The target was a nucleotidyltransferase substrate binding protein like protein from Bacteroidota.

Target sequence: MEKKYVNNYLEDIQIAINEIDEFFSDVPKTYEEFLSNLILRRAVERNIQIIGESVGRISVLDESITITNARKYMDAGKHITHTYNSLLPDILWSIVINHLPQLKTEVETLLSEKR

Starting binder: SDDDDEVDDEAIESSLNLLESMFEGDEELEELLEEVKELIKNGKLTSKEVSELFRLLAFAYMVSEMKNSDISKEEAIEKVNDKIEELKKLKGVQ

Structure prediction before any mutation:
């Protein structure tokens, strides 16, 4: 029943990851650029907020879906939503570099499954 | 006009909750975070001192996840331990 809504949230995650990739299309994808570029960090934060919210929605709607690092995405999103404090840049960078590639693959697989 | 001078408990708790989530499953980082929590609770740290601890913890996390960093996880953890020891001496905490 809720699989239609789950797919919408999976698509939202996919779009948010693809947008993050696009943010880096015009700037070096390096730690130093990330530390020095506030606008880039704010844009990435916004899309991680979207990812965290979408992961949270999926977890409520369908307990059988396993997303690696789901709690990390949800808690990063909550931090941004409940406080204006920027995520510590090193945590944000690790999510982008070390976690989003796997999430992108997992979401693609989940979307390729029936519904 | 003086938000930077006061310790913001809500912001500290939010940052601690995030770090706890990031460190989950890493016993070394989990133990380090507990030590930092106790120091924050007992040490009467300024917001600047707390912020520096958080930056060092976030760095340790990032390094722990990278395959090819110039600094090892152990070196990053040692930076946090050095700062903890410095603050304990400064504040007279065990």
């Amino acid at each position: 029943m809720e699989k239609k809504y789950v797919n919408n949230y999976l698509e939202d995650i996919q779009i948010a990851i693809n947008e993050i990739d696009e943010f880096f299309s015009d700037v070096p994808k390096t730690y130093e650029e990330f530390l020095s570029n506030l606008i880039l960090r704010r844009a990435v934060e916004r899309n991680i907020q979207i990812i965290g919210e979408s992961v949270g929605r999926i977890s409520v709607l369908d307990e059988s879906i396993t997303i690696t690092n789901a709690r990390k995405y949800m808690d990063a999103g909550k931090h941004i939503t409940h406080t204006y404090n920027s995520l510590l840049p090193d945590i944000l960078w690790s999510i982008v570099i070390n976690h989003l590639p796997q999430l992108k693959t997992e979401v693609e697989t989940l979307l390729s499954e029936k519904r | 006009s003086d938000d930077d001078d006061e310790v913001d408990d809500e912001a500290i708790e939010s940052s601690l909750n995030l770090l706890e989530s990031m460190f989950e499953g890493d016993e070394e980082l989990e133990e380090l975070l507990e030590e930092v929590k106790e120091l924050i609770k007992n040490g009467k740290l300024t917001s600047k001192e707390v912020s520096e601890l958080f930056r060092l913890l976030a760095f340790a996390y990032m390094v722990s996840e990278m395959k090819n960093s110039d600094i090892s996880k152990e070196e990053a953890i040692e930076k946090v331990n050095d700062k903890i020891e410095e603050l304990k001496k400064l504040k007279g905490v065990q």

All structures and binding effects described here are model predictions, and experiments might show something different.

## S15T/Y61Q/E65Y

In the starting binder, S15 on helix 1 grazed target H79. On helix 3, Y61 lay against target S94, and both Y61 and E65 hydrogen-bonded to target H99. With S15T/Y61Q/E65Y, predicted affinity fell sharply. Q61 bonded to target S94 and Y65 rested on target N98, but both bonds to H99 were gone, a plausible cause.

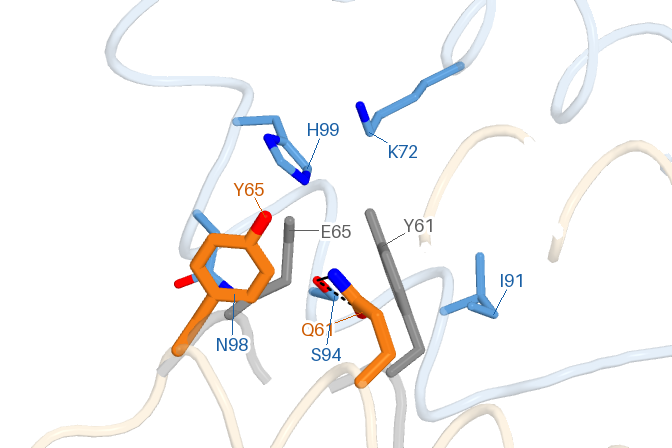
E65Y and Y61Q near target S94, N98 and H99, with old side chains gray, new ones orange and target residues blue. The close-ups each come from a single predicted structure, whose polar contacts are dashed; the description keeps to bonds found in a majority of the models.

## Y61Q/E65D/M66E

This variant changed the same two partners of target H99, plus neighboring M66, which brushed target N98. It scored far below the starting design. Q61 and D65 both hydrogen-bonded to target S94 and D65 still reached H99, while E66 made no lasting contact. Losing the aromatic ring at position 61 may have hurt, although that edit was never isolated.

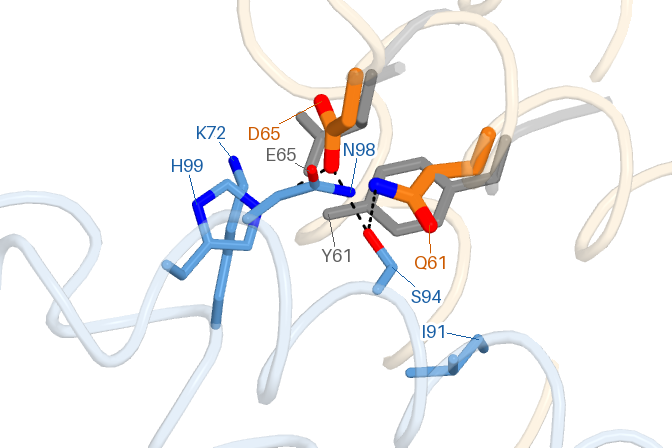
E65D and Y61Q beside target I91, S94 and H99.

## M22L/F59I/E65D

Before these edits, M22 on helix 1 touched target K72 and I91, F59 on helix 3 touched target D90, and E65 bonded to target H99. Predicted binding was much weaker than at the start. L22 and I59 kept the same partners, and D65 added target S94 and N98. Binder L18 lost target L87, but the contacts did not clearly explain so large a drop.

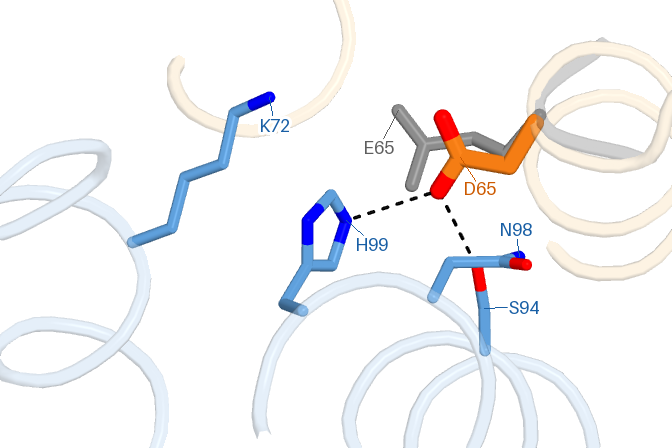
E65D with target K72, S94, N98 and H99.

## E24D/A58V/F59L

Binder loop residue E24 formed a salt bridge with target R71, while on helix 3, A58 sat against target L88 and I91 and F59 against D90. Replacing all three was predicted to be strongly deleterious. The variant could not be placed reliably on the target. Branched valine may have crowded the space that alanine occupied.

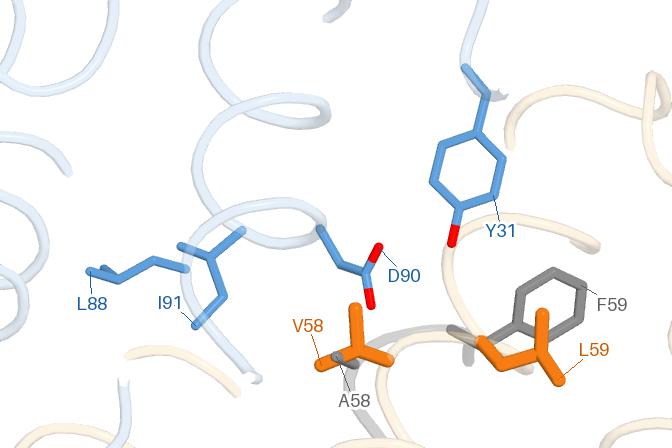
A58V and F59L near target L88, D90 and I91.

## F59V/M62F/E65R

These helix 3 edits replaced F59 beside target D90, E65 beside target H99, and M62, which nestled among target Y31, D90, W93 and S94. The variant greatly underperformed the starting design in silico. No dependable binding arrangement emerged. A rigid ring at 62 or the charge reversal at 65 could have been responsible.

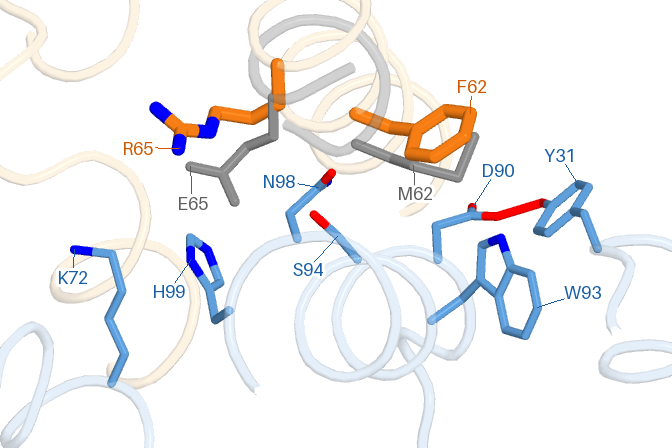
M62F and E65R with target Y31, K72, W93 and H99.

## S47N

Binder S47, on helix 3, had no stable contact with the target. S47N was predicted to be neutral and was not kept. Asparagine found no partner either, consistent with a polar exchange outside the interface.

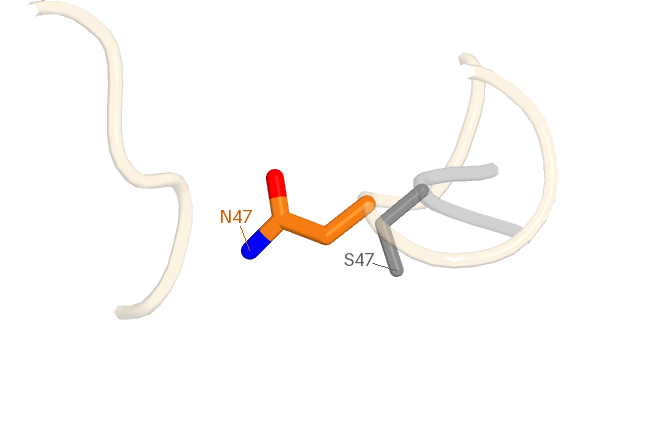
S47N, with no target residue near enough to draw.

## S21R/A58H/E65D

S21 on binder helix 1 hydrogen-bonded to target D75, A58 touched target L88 and I91, and E65 bonded to target H99. With all three edited, predicted affinity fell far below that of the start. The modelled complex was too uncertain to assign contacts. Histidine may have been too bulky at 58, though the other edits could also have contributed.

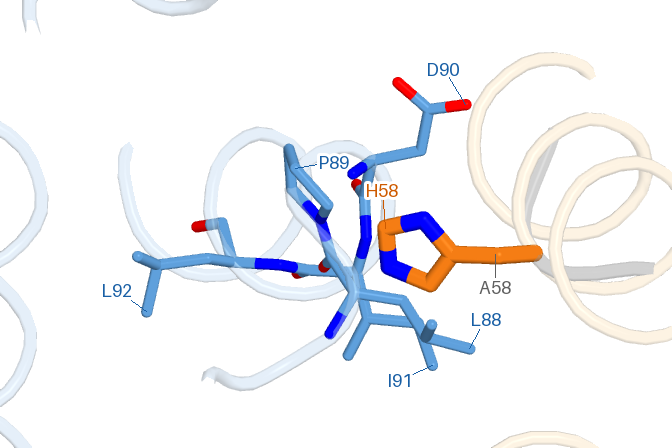
A58H near target L88, D90 and I91, with the variant overlaid on the earlier design's pose.

## A11G/E24S/M62H

A11 on binder helix 1 had no regular partner, E24 paired with target R71, and M62 filled the patch around target Y31 and W93. The variant scored far below the start. The salt bridge disappeared, and H62 retained only W93. Poorer packing by the more polar histidine was a likely cause, and glycine may also have loosened helix 1.

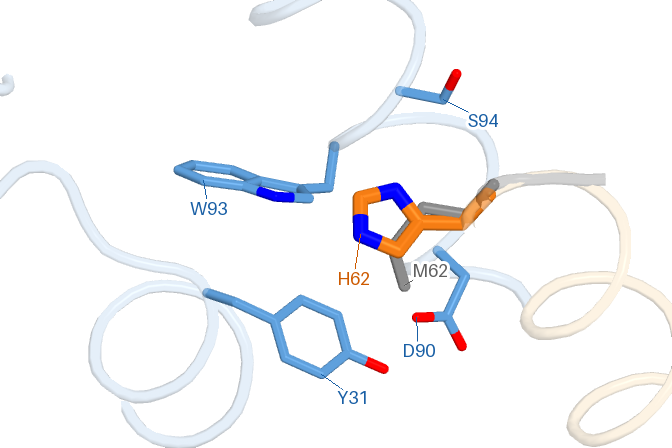
M62H among target Y31, D90, W93 and S94.

## S15Y

Binder S15 only skimmed target H79. Changing it to tyrosine was predicted to be deleterious. Y15 contacted target H79, L87 and L88 and hydrogen-bonded to the backbone of S86 and L88, while binder L18 lost its contact with L87. The large ring may have disturbed existing packing by more than its new contacts repaid.

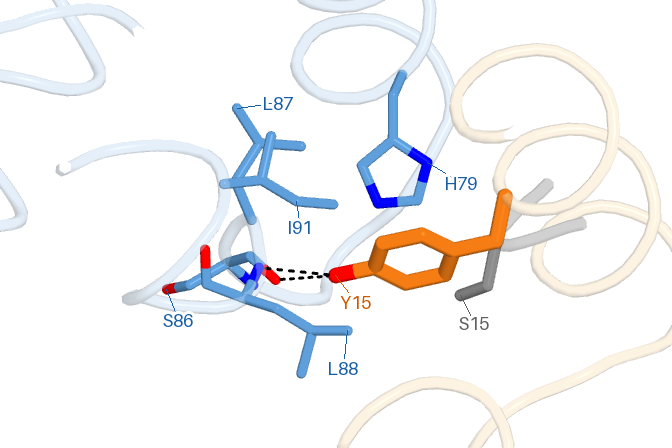
S15Y beside target H79, S86, L87 and L88.

## E24S

This edit replaced only the binder glutamate that paired with target R71. Predicted affinity was essentially unchanged, and the starting design was retained. S24 made no persistent contact, suggesting that the salt bridge was dispensable and that the other two edits drove the loss in A11G/E24S/M62H.

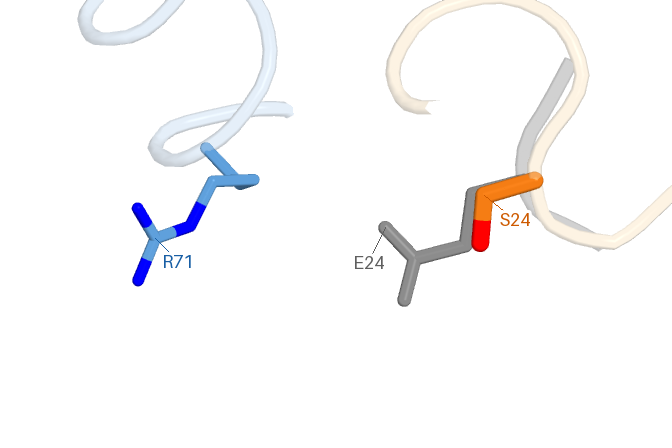
E24S near target R71.

## F59H

Binder F59 rested its nonpolar ring against target D90. With F59H, predicted affinity rose, and the variant became the best design so far. H59 hydrogen-bonded to D90, probably a better match for a carboxylate than a phenyl ring. Elsewhere, binder E20 gained a salt bridge with target R71, and binder S51 and R55 made new contacts with target S86.

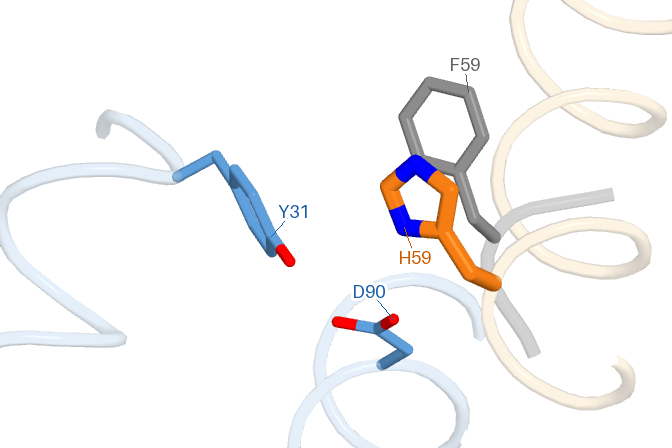
F59H with target Y31 and D90.

## E10K/S51K/A58E

In the F59H design, E10 on helix 1 grazed target H82, S51 on helix 3 hydrogen-bonded to target S86, and A58 touched target L87 and I91. Editing all three weakened predicted binding. Neither lysine held a contact. E58 bonded to the backbone of target D90 and I91 but brought its negative charge close to D90. That repulsion and the lost S86 bonds were both plausible costs.

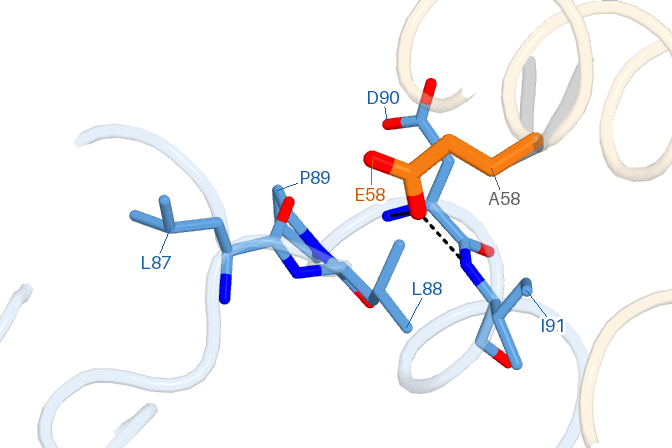
A58E among target L87, L88, D90 and I91.

## F54L

F54 on binder helix 3 made only slight contact with target S86 and L87. The leucine variant underperformed the best design so far in silico. L54 settled against target L88, while contacts with target R71 and a backbone bond from binder S51 to target S86 were lost. The aromatic ring may have helped position the surrounding interface.

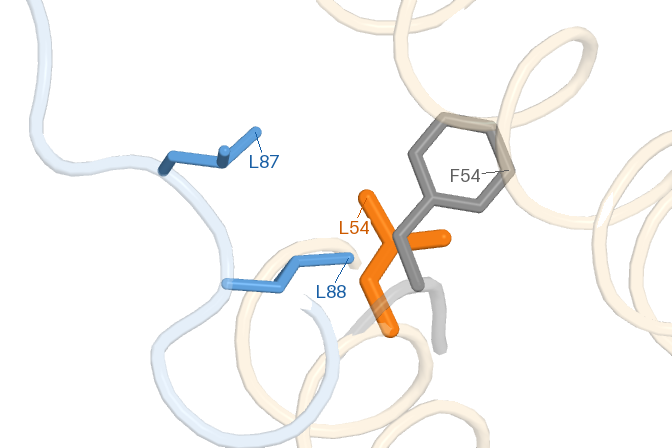
F54L beside target L87 and L88.

## M22D

Binder M22 lay against target K72 and I91. M22D was predicted to be strongly deleterious relative to the F59H design. Aspartate formed a salt bridge with K72 but gave up I91, and contacts with target R71 and S86 were lost elsewhere. A charge pair apparently could not replace nonpolar packing here.

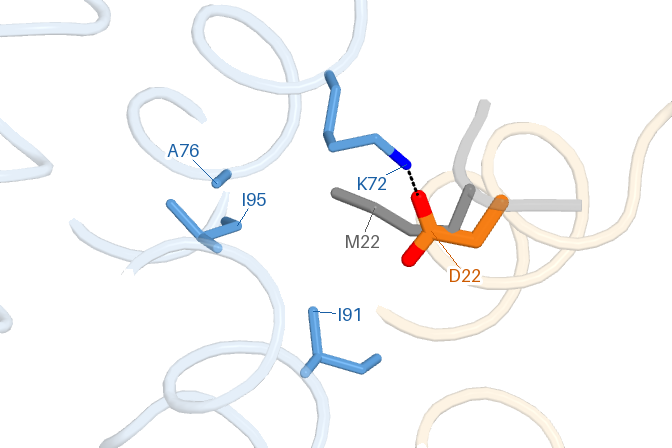
M22D with target K72, A76, I91 and I95.

## M22Y

The same methionine, next to target K72 and I91, was changed to tyrosine. The variant scored about level with the best design so far and was not carried forward. Y22 kept both partners, reached target I95 and hydrogen-bonded to the K72 backbone, with mixed gains and losses elsewhere. The site seemed to tolerate a larger side chain that preserved its packing.

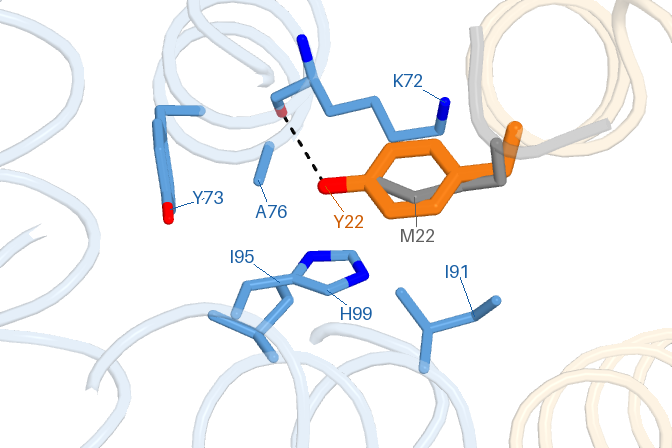
M22Y near target K72, I91 and I95.

## L18A/F54E/M62A

L18 on binder helix 1 contacted target D75, A76, H79 and I91. F54 brushed target S86 and L87, and M62 touched target Y31, D90 and W93. Predicted binding of the variant was far weaker than that of the F59H design. No reliable complex was obtained, probably because so much hydrophobic surface was removed at once.

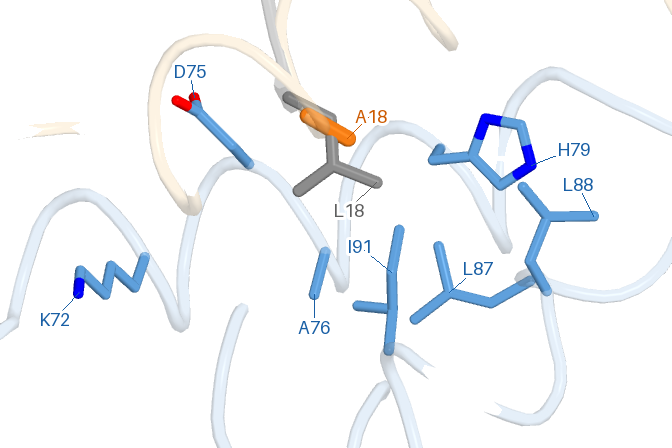
L18A with target D75, A76, H79 and I91.

## L18R

Here binder L18 alone was replaced, at its site among target D75, A76, H79 and I91. Arginine scored far below the best design so far. It kept the other partners but lost D75, despite their opposite charges. Placing a long, charged side chain against nonpolar A76 and I91 was probably costly.

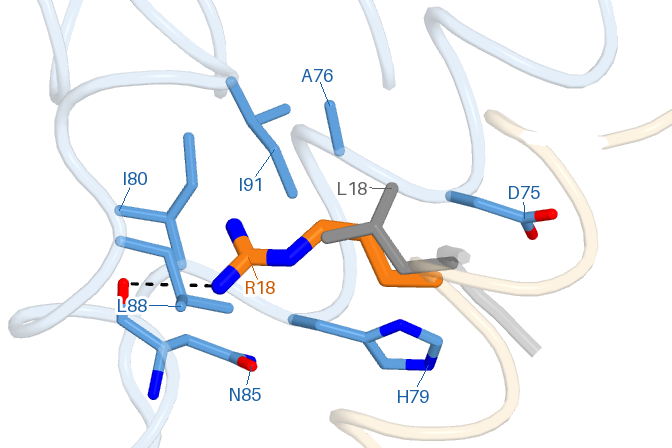
L18R among target D75, A76, H79 and I91.

## N17K/E20L/M62V

On binder helix 1, N17 grazed target R71 and D75 and E20 paired with R71, while M62 on helix 3 met target Y31, D90 and W93. Predicted affinity fell steeply from that of the F59H design. K17 only skimmed D75, L20 lost the salt bridge, and V62 no longer reached W93. Binder H59 traded its side-chain bond to target D90 for a backbone one. Valine may have been too short, though its effect was not isolated.

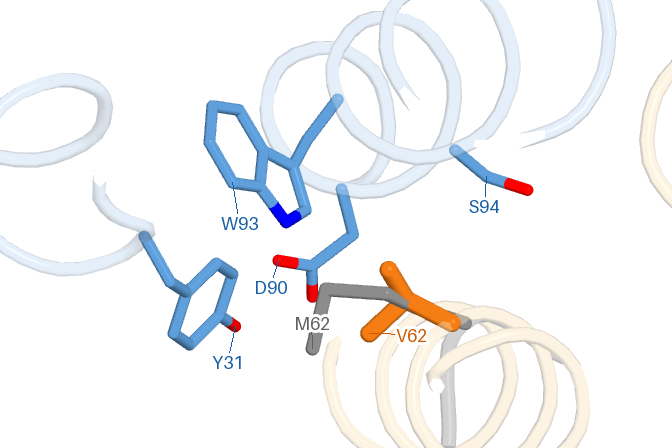
M62V beside target Y31, D90 and W93.

## S15A/N17Q/G43A

In the F59H design, S15 hydrogen-bonded to target N85 and touched L87, N17 lightly contacted target R71 and D75, and loop residue G43 had no target partner. The variant outperformed that design in silico, and all three edits were kept. A15 grazed target T83, Y84 and L87, Q17 lay against target H79, and A43 remained unengaged. Binder D8 and S14 gained hydrogen bonds to target H82 and binder A11 met target T83, while contacts with target R71 were lost. Helix 1 may have seated better against the target's H82–Y84 loop, but no single edit could be credited.

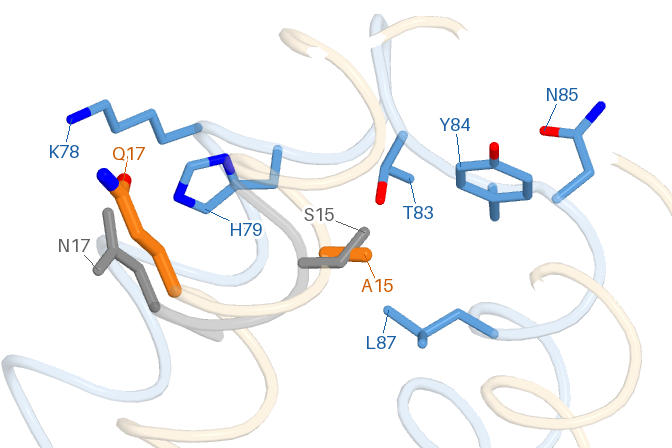
S15A and N17Q near target H79, T83, Y84 and L87.

## The final design and what the predictions favored

The best design overall carried S15A/N17Q/G43A/F59H. It scored above the start and had a confidently modelled interface.

Final binder: SDDDDEVDDEAIESALQLLESMFEGDEELEELLEEVKELIKNAKLTSKEVSELFRLLAHAYMVSEMKNSDISKEEAIEKVNDKIEELKKLKGVQ

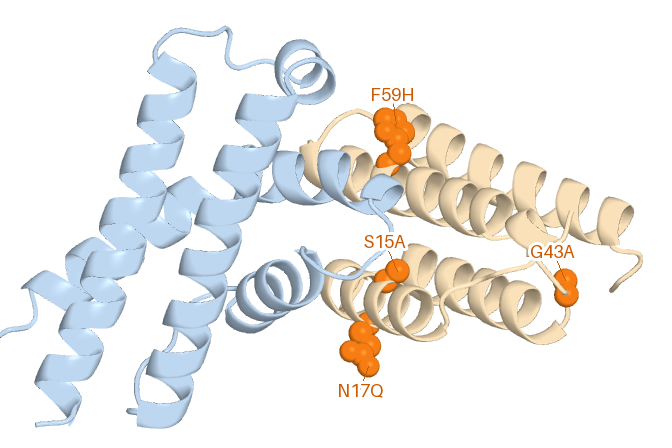
The final complex, with the target pale blue, the binder pale orange and side chains that differ from the start as orange spheres.

The predictions favored a binder with a nonpolar core presented by two helices. On helix 1, this meant leucine at 18 against target A76, H79, L87 and I91, and methionine or tyrosine at 22 against target K72 and I91. On helix 3, it meant phenylalanine at 54 near target Y84 and L87. Small alanine at 58 and long, flexible methionine at 62, reaching target Y31 and W93, also appeared preferable, though only combined edits tested them.

Around that core, the predictions favored polar partners, most clearly histidine at 59 for target D90. Combined edits gave weaker support for keeping binder S21 for target D75, binder S51 for target S86, and binder Y61 and E65 for target H99, and for a small residue at 15 near the target loop.

The predictions disfavored charge at binder positions 18 and 22, a large ring at 15 and, less certainly, bulk at 58 or shortening at 62. Salt bridges to target R71 appeared expendable, and added hydrogen bonds or charge pairs did not reliably raise predicted affinity when existing packing was lost.